The target was a YlbF family regulator from Chloroflexota.

Target sequence: MAHEVLDRAHLEAMLVRLVPGQTPEKALARLLLEEAQRRLIRYRKMDRDFRQKYQVPFETFRERMLEMALSFEEEQDYFDWEMAVTGIEEMLKAIEELGSFDLL

Starting binder sequence: GYSATIAELAREISIVAAEALGGNPIDKAILFVLRKIHQMYREMKRNPDVPVLQAAAQANVEYYERQLRELEEALARQRRRNR

In silico complex, binder last:
Amino acid sequence: MAHEVLDRAHLEAMLVRLVPGQTPEKALARLLLEEAQRRLIRYRKMDRDFRQKYQVPFETFRERMLEMALSFEEEQDYFDWEMAVTGIEEMLKAIEELGSFDLL
Amino acid sequence: GYSATIAELAREISIVAAEALGGNPIDKAILFVLRKIHQMYREMKRNPDVPVLQAAAQANVEYYERQLRELEEALARQRRRNR
Repeated sequence: MAHEVLDRAHLEAMLVRLVPGQTPEKALARLLLEEAQRRLIRYRKMDRDFRQKYQVPFETFRERMLEMALSFEEEQDYFDWEMAVTGIEEMLKAIEELGSFDLL
Repeated sequence: GYSATIAELAREISIVAAEALGGNPIDKAILFVLRKIHQMYREMKRNPDVPVLQAAAQANVEYYERQLRELEEALARQRRRNR
């Protein structure tokens, strides 16, 4: 669908336009770093909001999911919350790796 | 792993960039639903021996697949009216 528009050459041209004066590789790393930082903020907000909604840590909510019949809304919240908690760690690792690349 | 996370992030940025150029709300809803379906299959893969998570993820796949069909029909109707 949308992927067919973004071959390698098209992506490189977009990168040069978005981050002028950088190689396509460095432009991509910078944009990925910025996106990872935005996602980290969003995931932290989601984790905080779910902690406030359910008044327990994620691991306790996971135990409820595994042991109890939760509503469909609570199941959807579980998957969203799990994505946020996992995503925080994944984005922190990506930020560290992308920051290291930028030094080269 | 770590490289897989960056590859997923790059794919997501490419999709978001294409979406920003187009801006169609139905296309945005379809992308959201597709990401949810992908997330559910990842849950099943990461939790192969956890029946309650398998069942919940499968139920969510069925829910989102229905939403996807409705959105694809809505998109087709929109394209017929606009073209």

All structures and outcomes below were predicted computationally, and none was tested experimentally.

In trial 1, I6→L + I13→R + A56→L scored far below the starting design. Binder I6 had packed against target E97, I13 against target L32 and E35, and A56 against target E75 and F79. The variant could not be placed reliably, and no single replacement could be blamed.

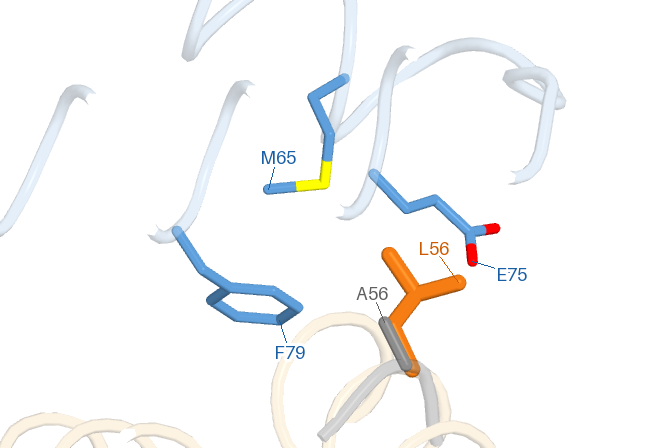
A56→L, with the old side chain in gray, the new one in orange and target M65, E75 and F79 in blue. Dashes in these pictures mark polar contacts in a single prediction; the text goes by what most predictions agree on, which may be fewer bonds.

Trial 2, E12→Y + A57→V, was predicted to impair binding severely. Tyrosine removed the charge that had paired with target R39, while valine enlarged a side chain that had grazed target F79. No dependable binding mode emerged.

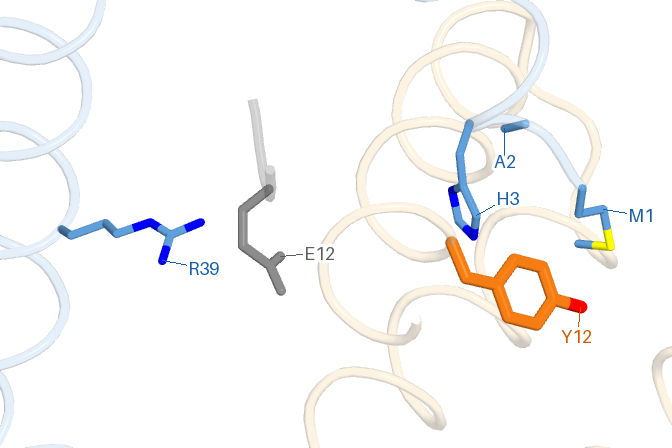
E12→Y overlaid on the earlier pose, near target H3 and R39.

With A10→I + A57→P, trial 3 came out far behind in the prediction. The alanines had rested against target L32 and brushed target F79, respectively. Proline may have distorted binder helix 3, but the complex was too uncertain to confirm this.

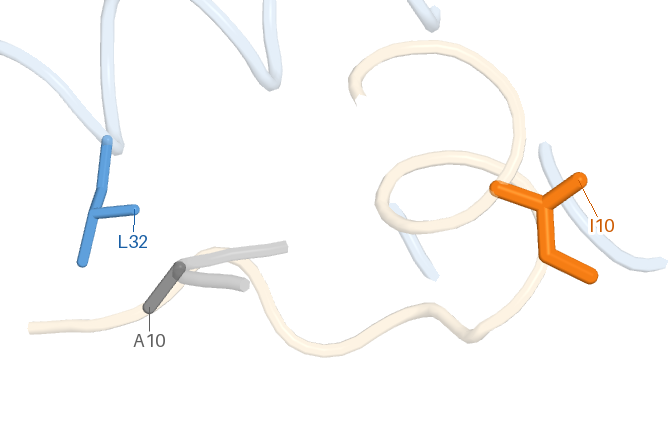
A10→I overlaid on the earlier pose, beside target L32.

In trial 4, S14→R + R42→K + R46→A was predicted to be strongly deleterious. Of the original residues, only binder R46 had a steady partner, target E82. Alanine could not keep that salt bridge, which may have contributed to the lack of a defined pose.

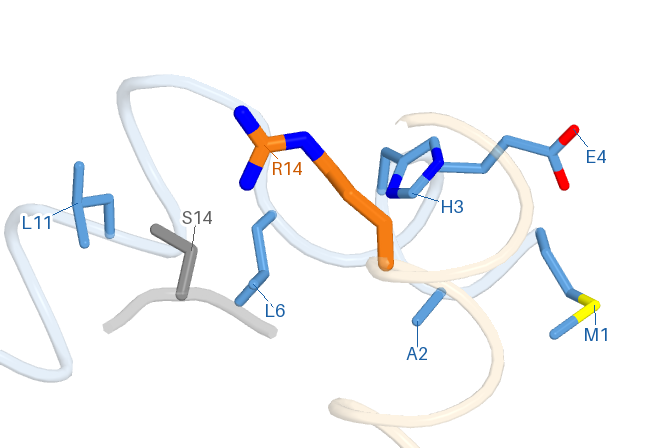
S14→R overlaid on the earlier pose, near target H3, E4 and L6.

Trial 5 combined E12→G + I15→M + R46→F and scored far below the start. It removed the charges paired with target R39 and E82 and altered the residue lying against target H3. The new contacts could not be established.

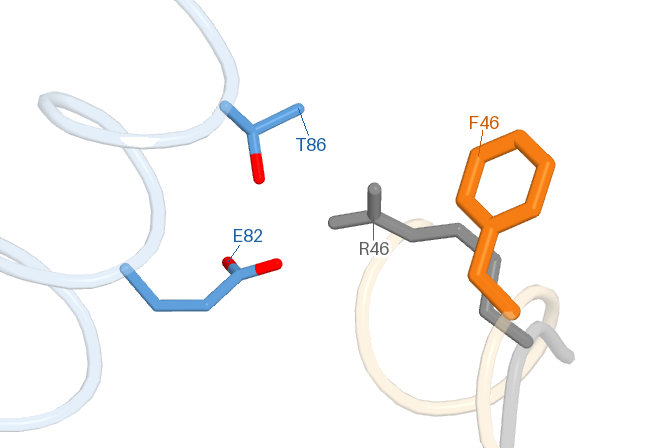
R46→F overlaid on the earlier pose, with target E82 and T86.

With E12→W + A56→M in trial 6, the modelled interface deteriorated sharply, leaving the binder's position unresolved. Tryptophan gave up the salt bridge to target R39, and methionine may have been too long for the alanine's place against target E75 and F79.

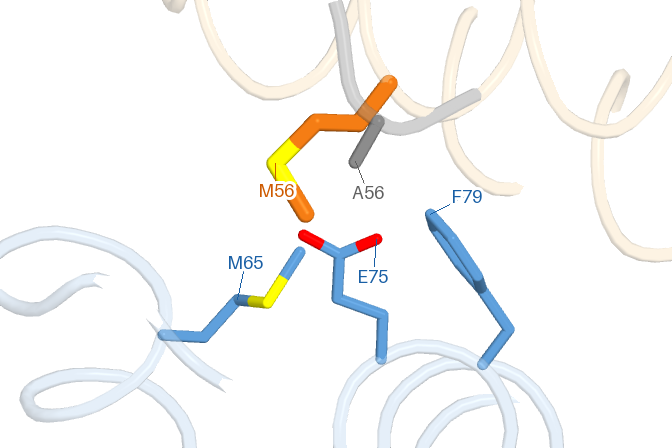
A56→M overlaid on the earlier pose, among target M65, E75 and F79.

Trial 7, F32→R + A59→K, was predicted to improve binding and became the current lead. Binder position 32 had no steady contact before or after, whereas K59 reached target E75 to form a salt bridge unavailable to alanine, a plausible source of the gain. The binder shifted: its Q39 and A57 packed against target F79, and Q39 hydrogen-bonded to target D80. In helix 1, I6 lost its contact with target E97, and L9 and E12 lost theirs with target R39.

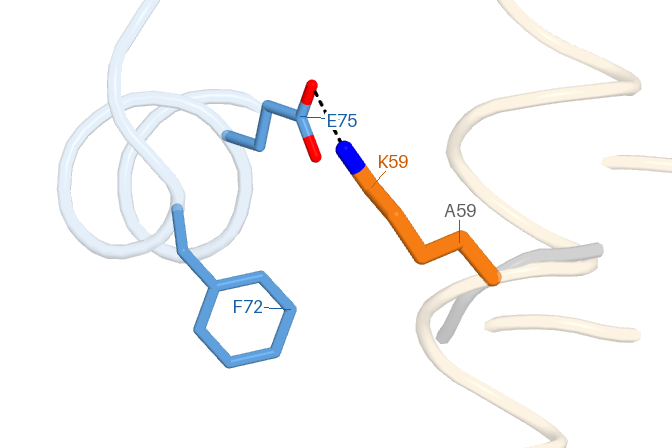
A59→K with target F72 and E75.

In trial 8, Q39→P + K59→Q scored below the current lead. Binder Q39 had hydrogen-bonded to target D80 and the F79 backbone and packed against target F79 and M83; proline kept only the M83 contact. Neutral Q59 scarcely reached target E75. The pose moved, pairing binder R42 with target E82 but bringing binder R35 near the like charge of target R39.

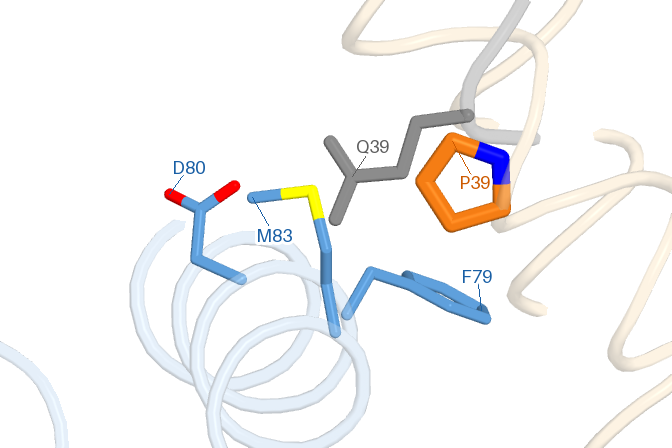
Q39→P with target F79, D80 and M83.

Trial 9, L53→V + K59→L + Y63→L, came out far behind in the prediction and gave no trustworthy pose. Valine shortened the side chain nestled among target M65, L66 and Y78, while the leucines removed the charge facing target E75 and the ring against target F72. Any of these losses could have mattered.

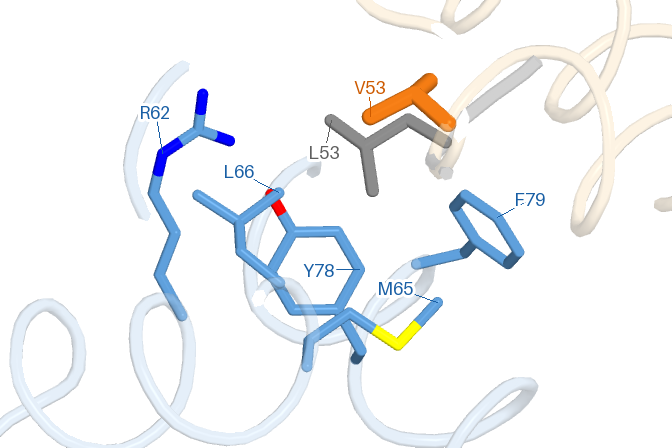
L53→V overlaid on the earlier pose, near target M65, L66 and Y78.

In trial 10, K36→F + E43→Q was predicted to be deleterious. Binder Q43 turned a like-charge approach to target E82 into a hydrogen bond, but F36 forfeited the salt bridge to target D80. As the binder shifted, helix 1 gained packing, while its Q39 lost packing against target F79 and the hydrogen bond to D80. The losses around target D80 probably outweighed the gains.

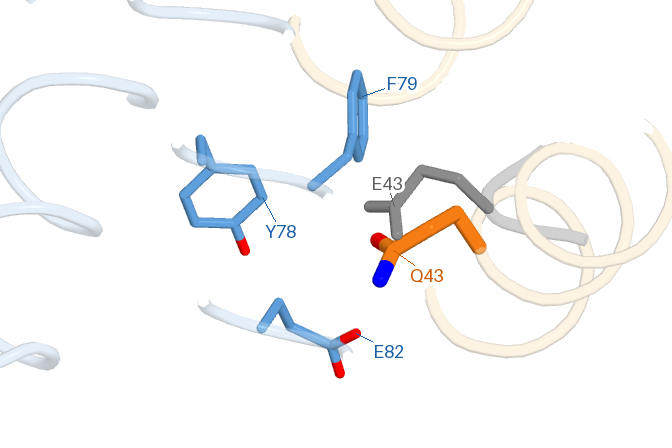
E43→Q with target Y78, F79 and E82.

Trial 11 introduced A18→D + V50→I + N60→S, and the modelled interface improved, so all three were carried forward. Binder N60 had packed against target F72, whereas the smaller serine hydrogen-bonded to target Q76. Binder D18 made no steady contact, and I50 only skimmed target R62 and L66. Binder A56 gained packing against target E75, while Q39 lost its packing against target F79. The new hydrogen bond may have helped, although its effect was not isolated.

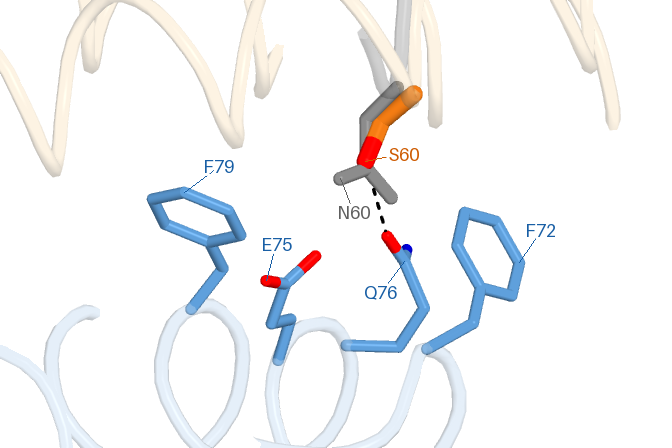
N60→S with target F72, E75, Q76 and F79.

In trial 12, K36→E + A56→S scored far below the current lead, with no reliable placement. Reversing the charge that had paired with target D80 probably introduced repulsion. Serine also added a polar group where alanine had packed against target E75 and F79.

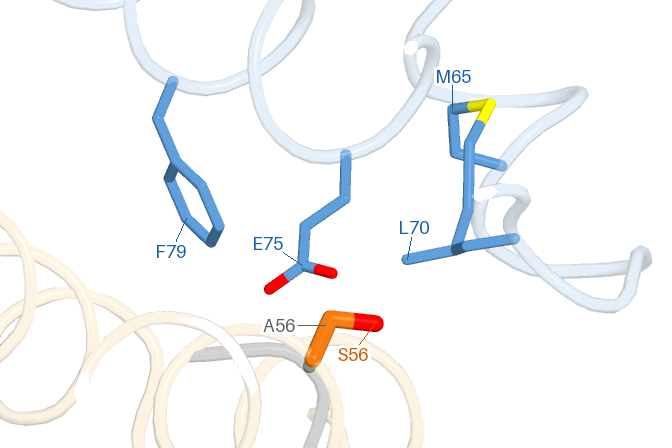
A56→S with target M65, E75 and F79.

Trial 13, S60→E + Y64→N, was predicted to impair binding greatly. Both original residues had hydrogen-bonded to target Q76. Glutamate brought negative charge toward an acidic surface, and asparagine lacked tyrosine's reach, but without a settled pose these explanations remained tentative.

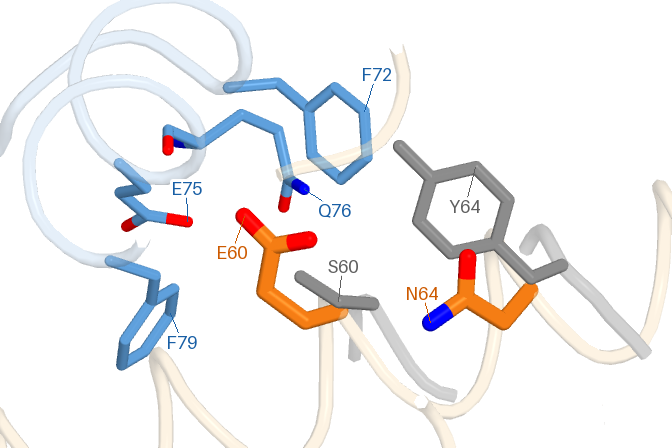
S60→E + Y64→N overlaid on the earlier pose, near target F72, E75 and Q76.

V52→P + L53→F, in trial 14, came out far behind in the prediction. Proline preserved the packing against target L66, and phenylalanine retained target M65, L66 and Y78 while adding R62. The contacts did not explain the decline.

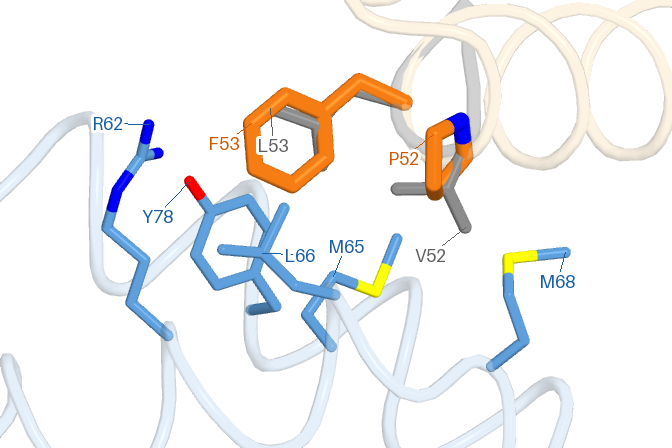
V52→P + L53→F with target R62, M65, L66 and Y78.

In trial 15, H38→Q + E43→V + E72→Q was predicted to be neutral and was not kept. Binder positions 38 and 72 had no steady contacts in either form. Valine still packed against target F79 and removed the like charge beside target E82. Binder N47 gained a hydrogen bond to E82, but A56 lost its packing against target E75, so the effects may have cancelled.

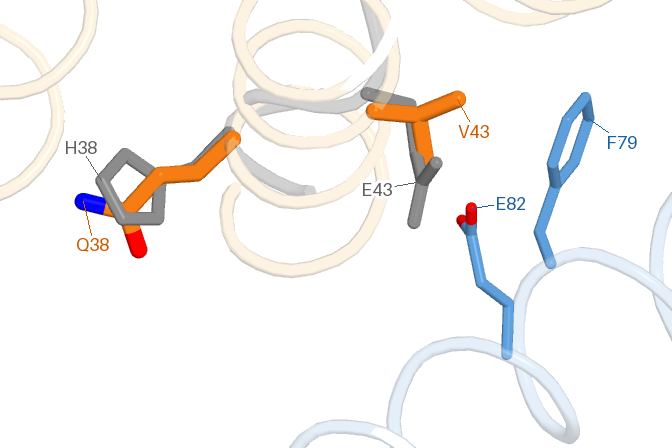
H38→Q + E43→V with target F79 and E82.

With R46→F + A56→M + S60→F in trial 16, the modelled interface deteriorated greatly, and no clear binding mode remained. The phenylalanines could supply neither the salt bridge to target E82 nor the hydrogen bond to target Q76. Added bulk at binder positions 56 and 60 may also have crowded target F79.

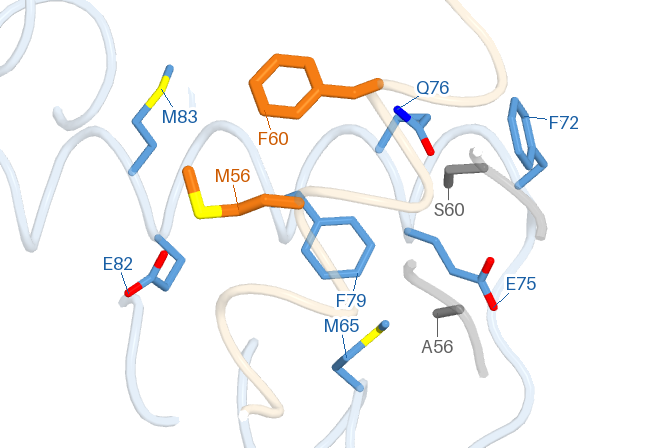
A56→M + S60→F overlaid on the earlier pose, near target E75, Q76 and F79.

Trial 17, A10→E + E43→S, scored above the current lead and took its place. Binder position 10 had no steady contact before or after. Serine kept the packing against target F79 and hydrogen-bonded to target E82, which glutamate had probably repelled. Binder R42 gained a salt bridge to target E90, R46 packed against target T86, and N47 hydrogen-bonded to target R62, although A56 lost its packing against target E75. Since the variants carrying Q43 or V43 had not come out ahead, these new contacts may have mattered beyond simple removal of the charge.

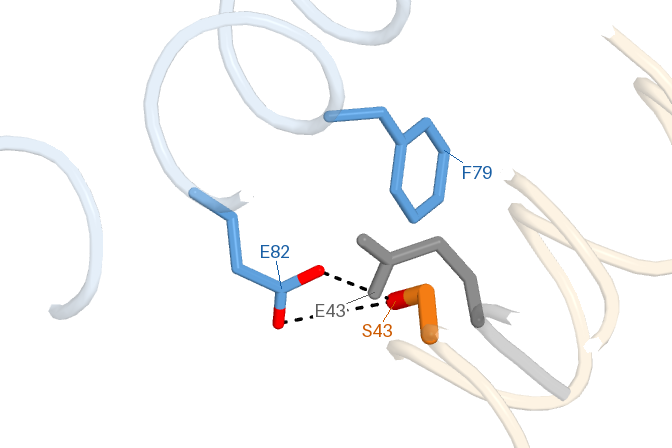
E43→S with target F79 and E82.

In trial 18, R46→K + N47→K was predicted to be highly deleterious, and the complex became uncertain. Binder R46 had lain against target T86, and N47 had hydrogen-bonded to target R62 and E82. Unlike asparagine, lysine has a side chain that cannot both donate and accept hydrogen bonds, and it may have repelled target R62.

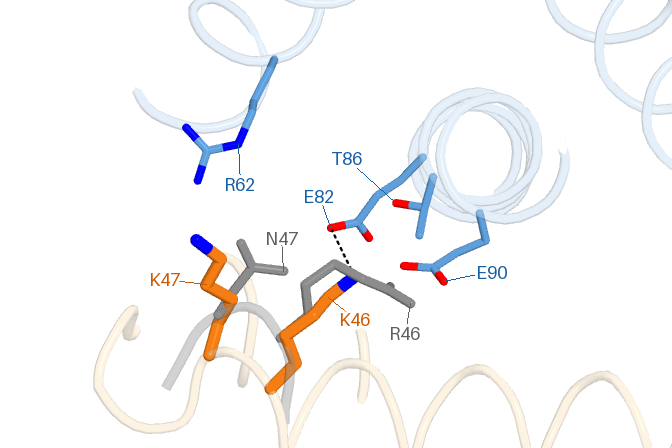
R46→K + N47→K with target R62, E82, T86 and E90.

Trial 19, L53→F + A56→G, scored far below the current lead. Phenylalanine again added target R62 to the leucine's contacts, while glycine lost the methyl group that had packed against target F79 and may have loosened the helix. Both variants with binder F53 fell far behind, suggesting a poor fit for the ring, although it was never tested alone.

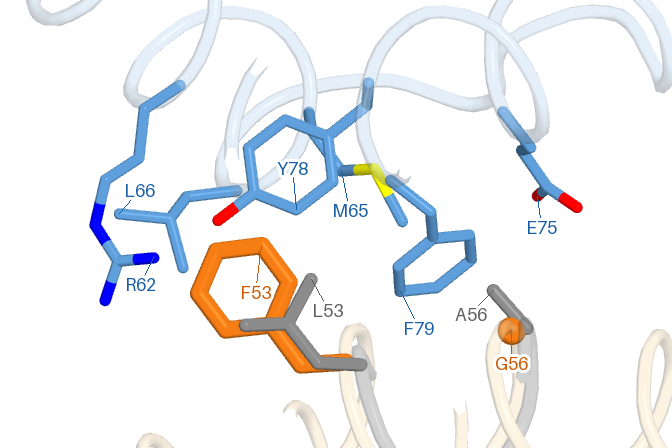
L53→F + A56→G with target M65, L66, Y78 and F79.

The best design came from trial 17 and carried A10→E + A18→D + F32→R + E43→S + V50→I + A59→K + N60→S. It scored far above the start and had a confidently predicted interface.

Final binder sequence: GYSATIAELEREISIVADEALGGNPIDKAILRVLRKIHQMYRSMKRNPDIPVLQAAAQKSVEYYERQLRELEEALARQRRRNR

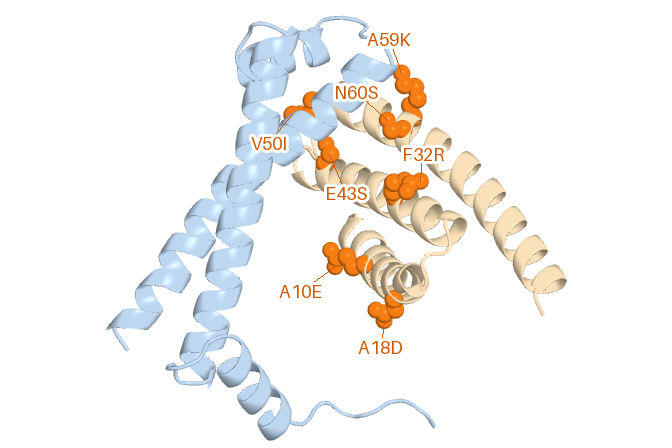
The final complex, with the target in pale blue, the binder in pale orange and side chains that differ from the start as orange spheres.

The predictions favored an interface carried by binder helices 2 and 3 and their connecting loop. Binder M40, S43, A56 and A57 surrounded target F79, with alanine apparently suiting the latter two positions. An aliphatic L53 lay against target M65, L66 and Y78, and an aromatic Y63 against target F72. Around this packing, the predictions favored positive side chains at binder K36, R42 and K59, opposite target D80, E90 and E75, respectively, with binder R46 resting on target T86. Neutral polar side chains supplied the hydrogen bonds: Q39 to target D80 and the F79 backbone, S43 to target E82, N47 to target R62 and E82, and S60 and Y64 to target Q76.

The predictions disfavored variants that removed the positive charge at binder position 36 or 59, replaced R46, L53 or A56, put a bulky or acidic residue at position 60, or introduced proline into the contacting helices. Because every trial combined replacements, these preferences for individual positions remained inferences.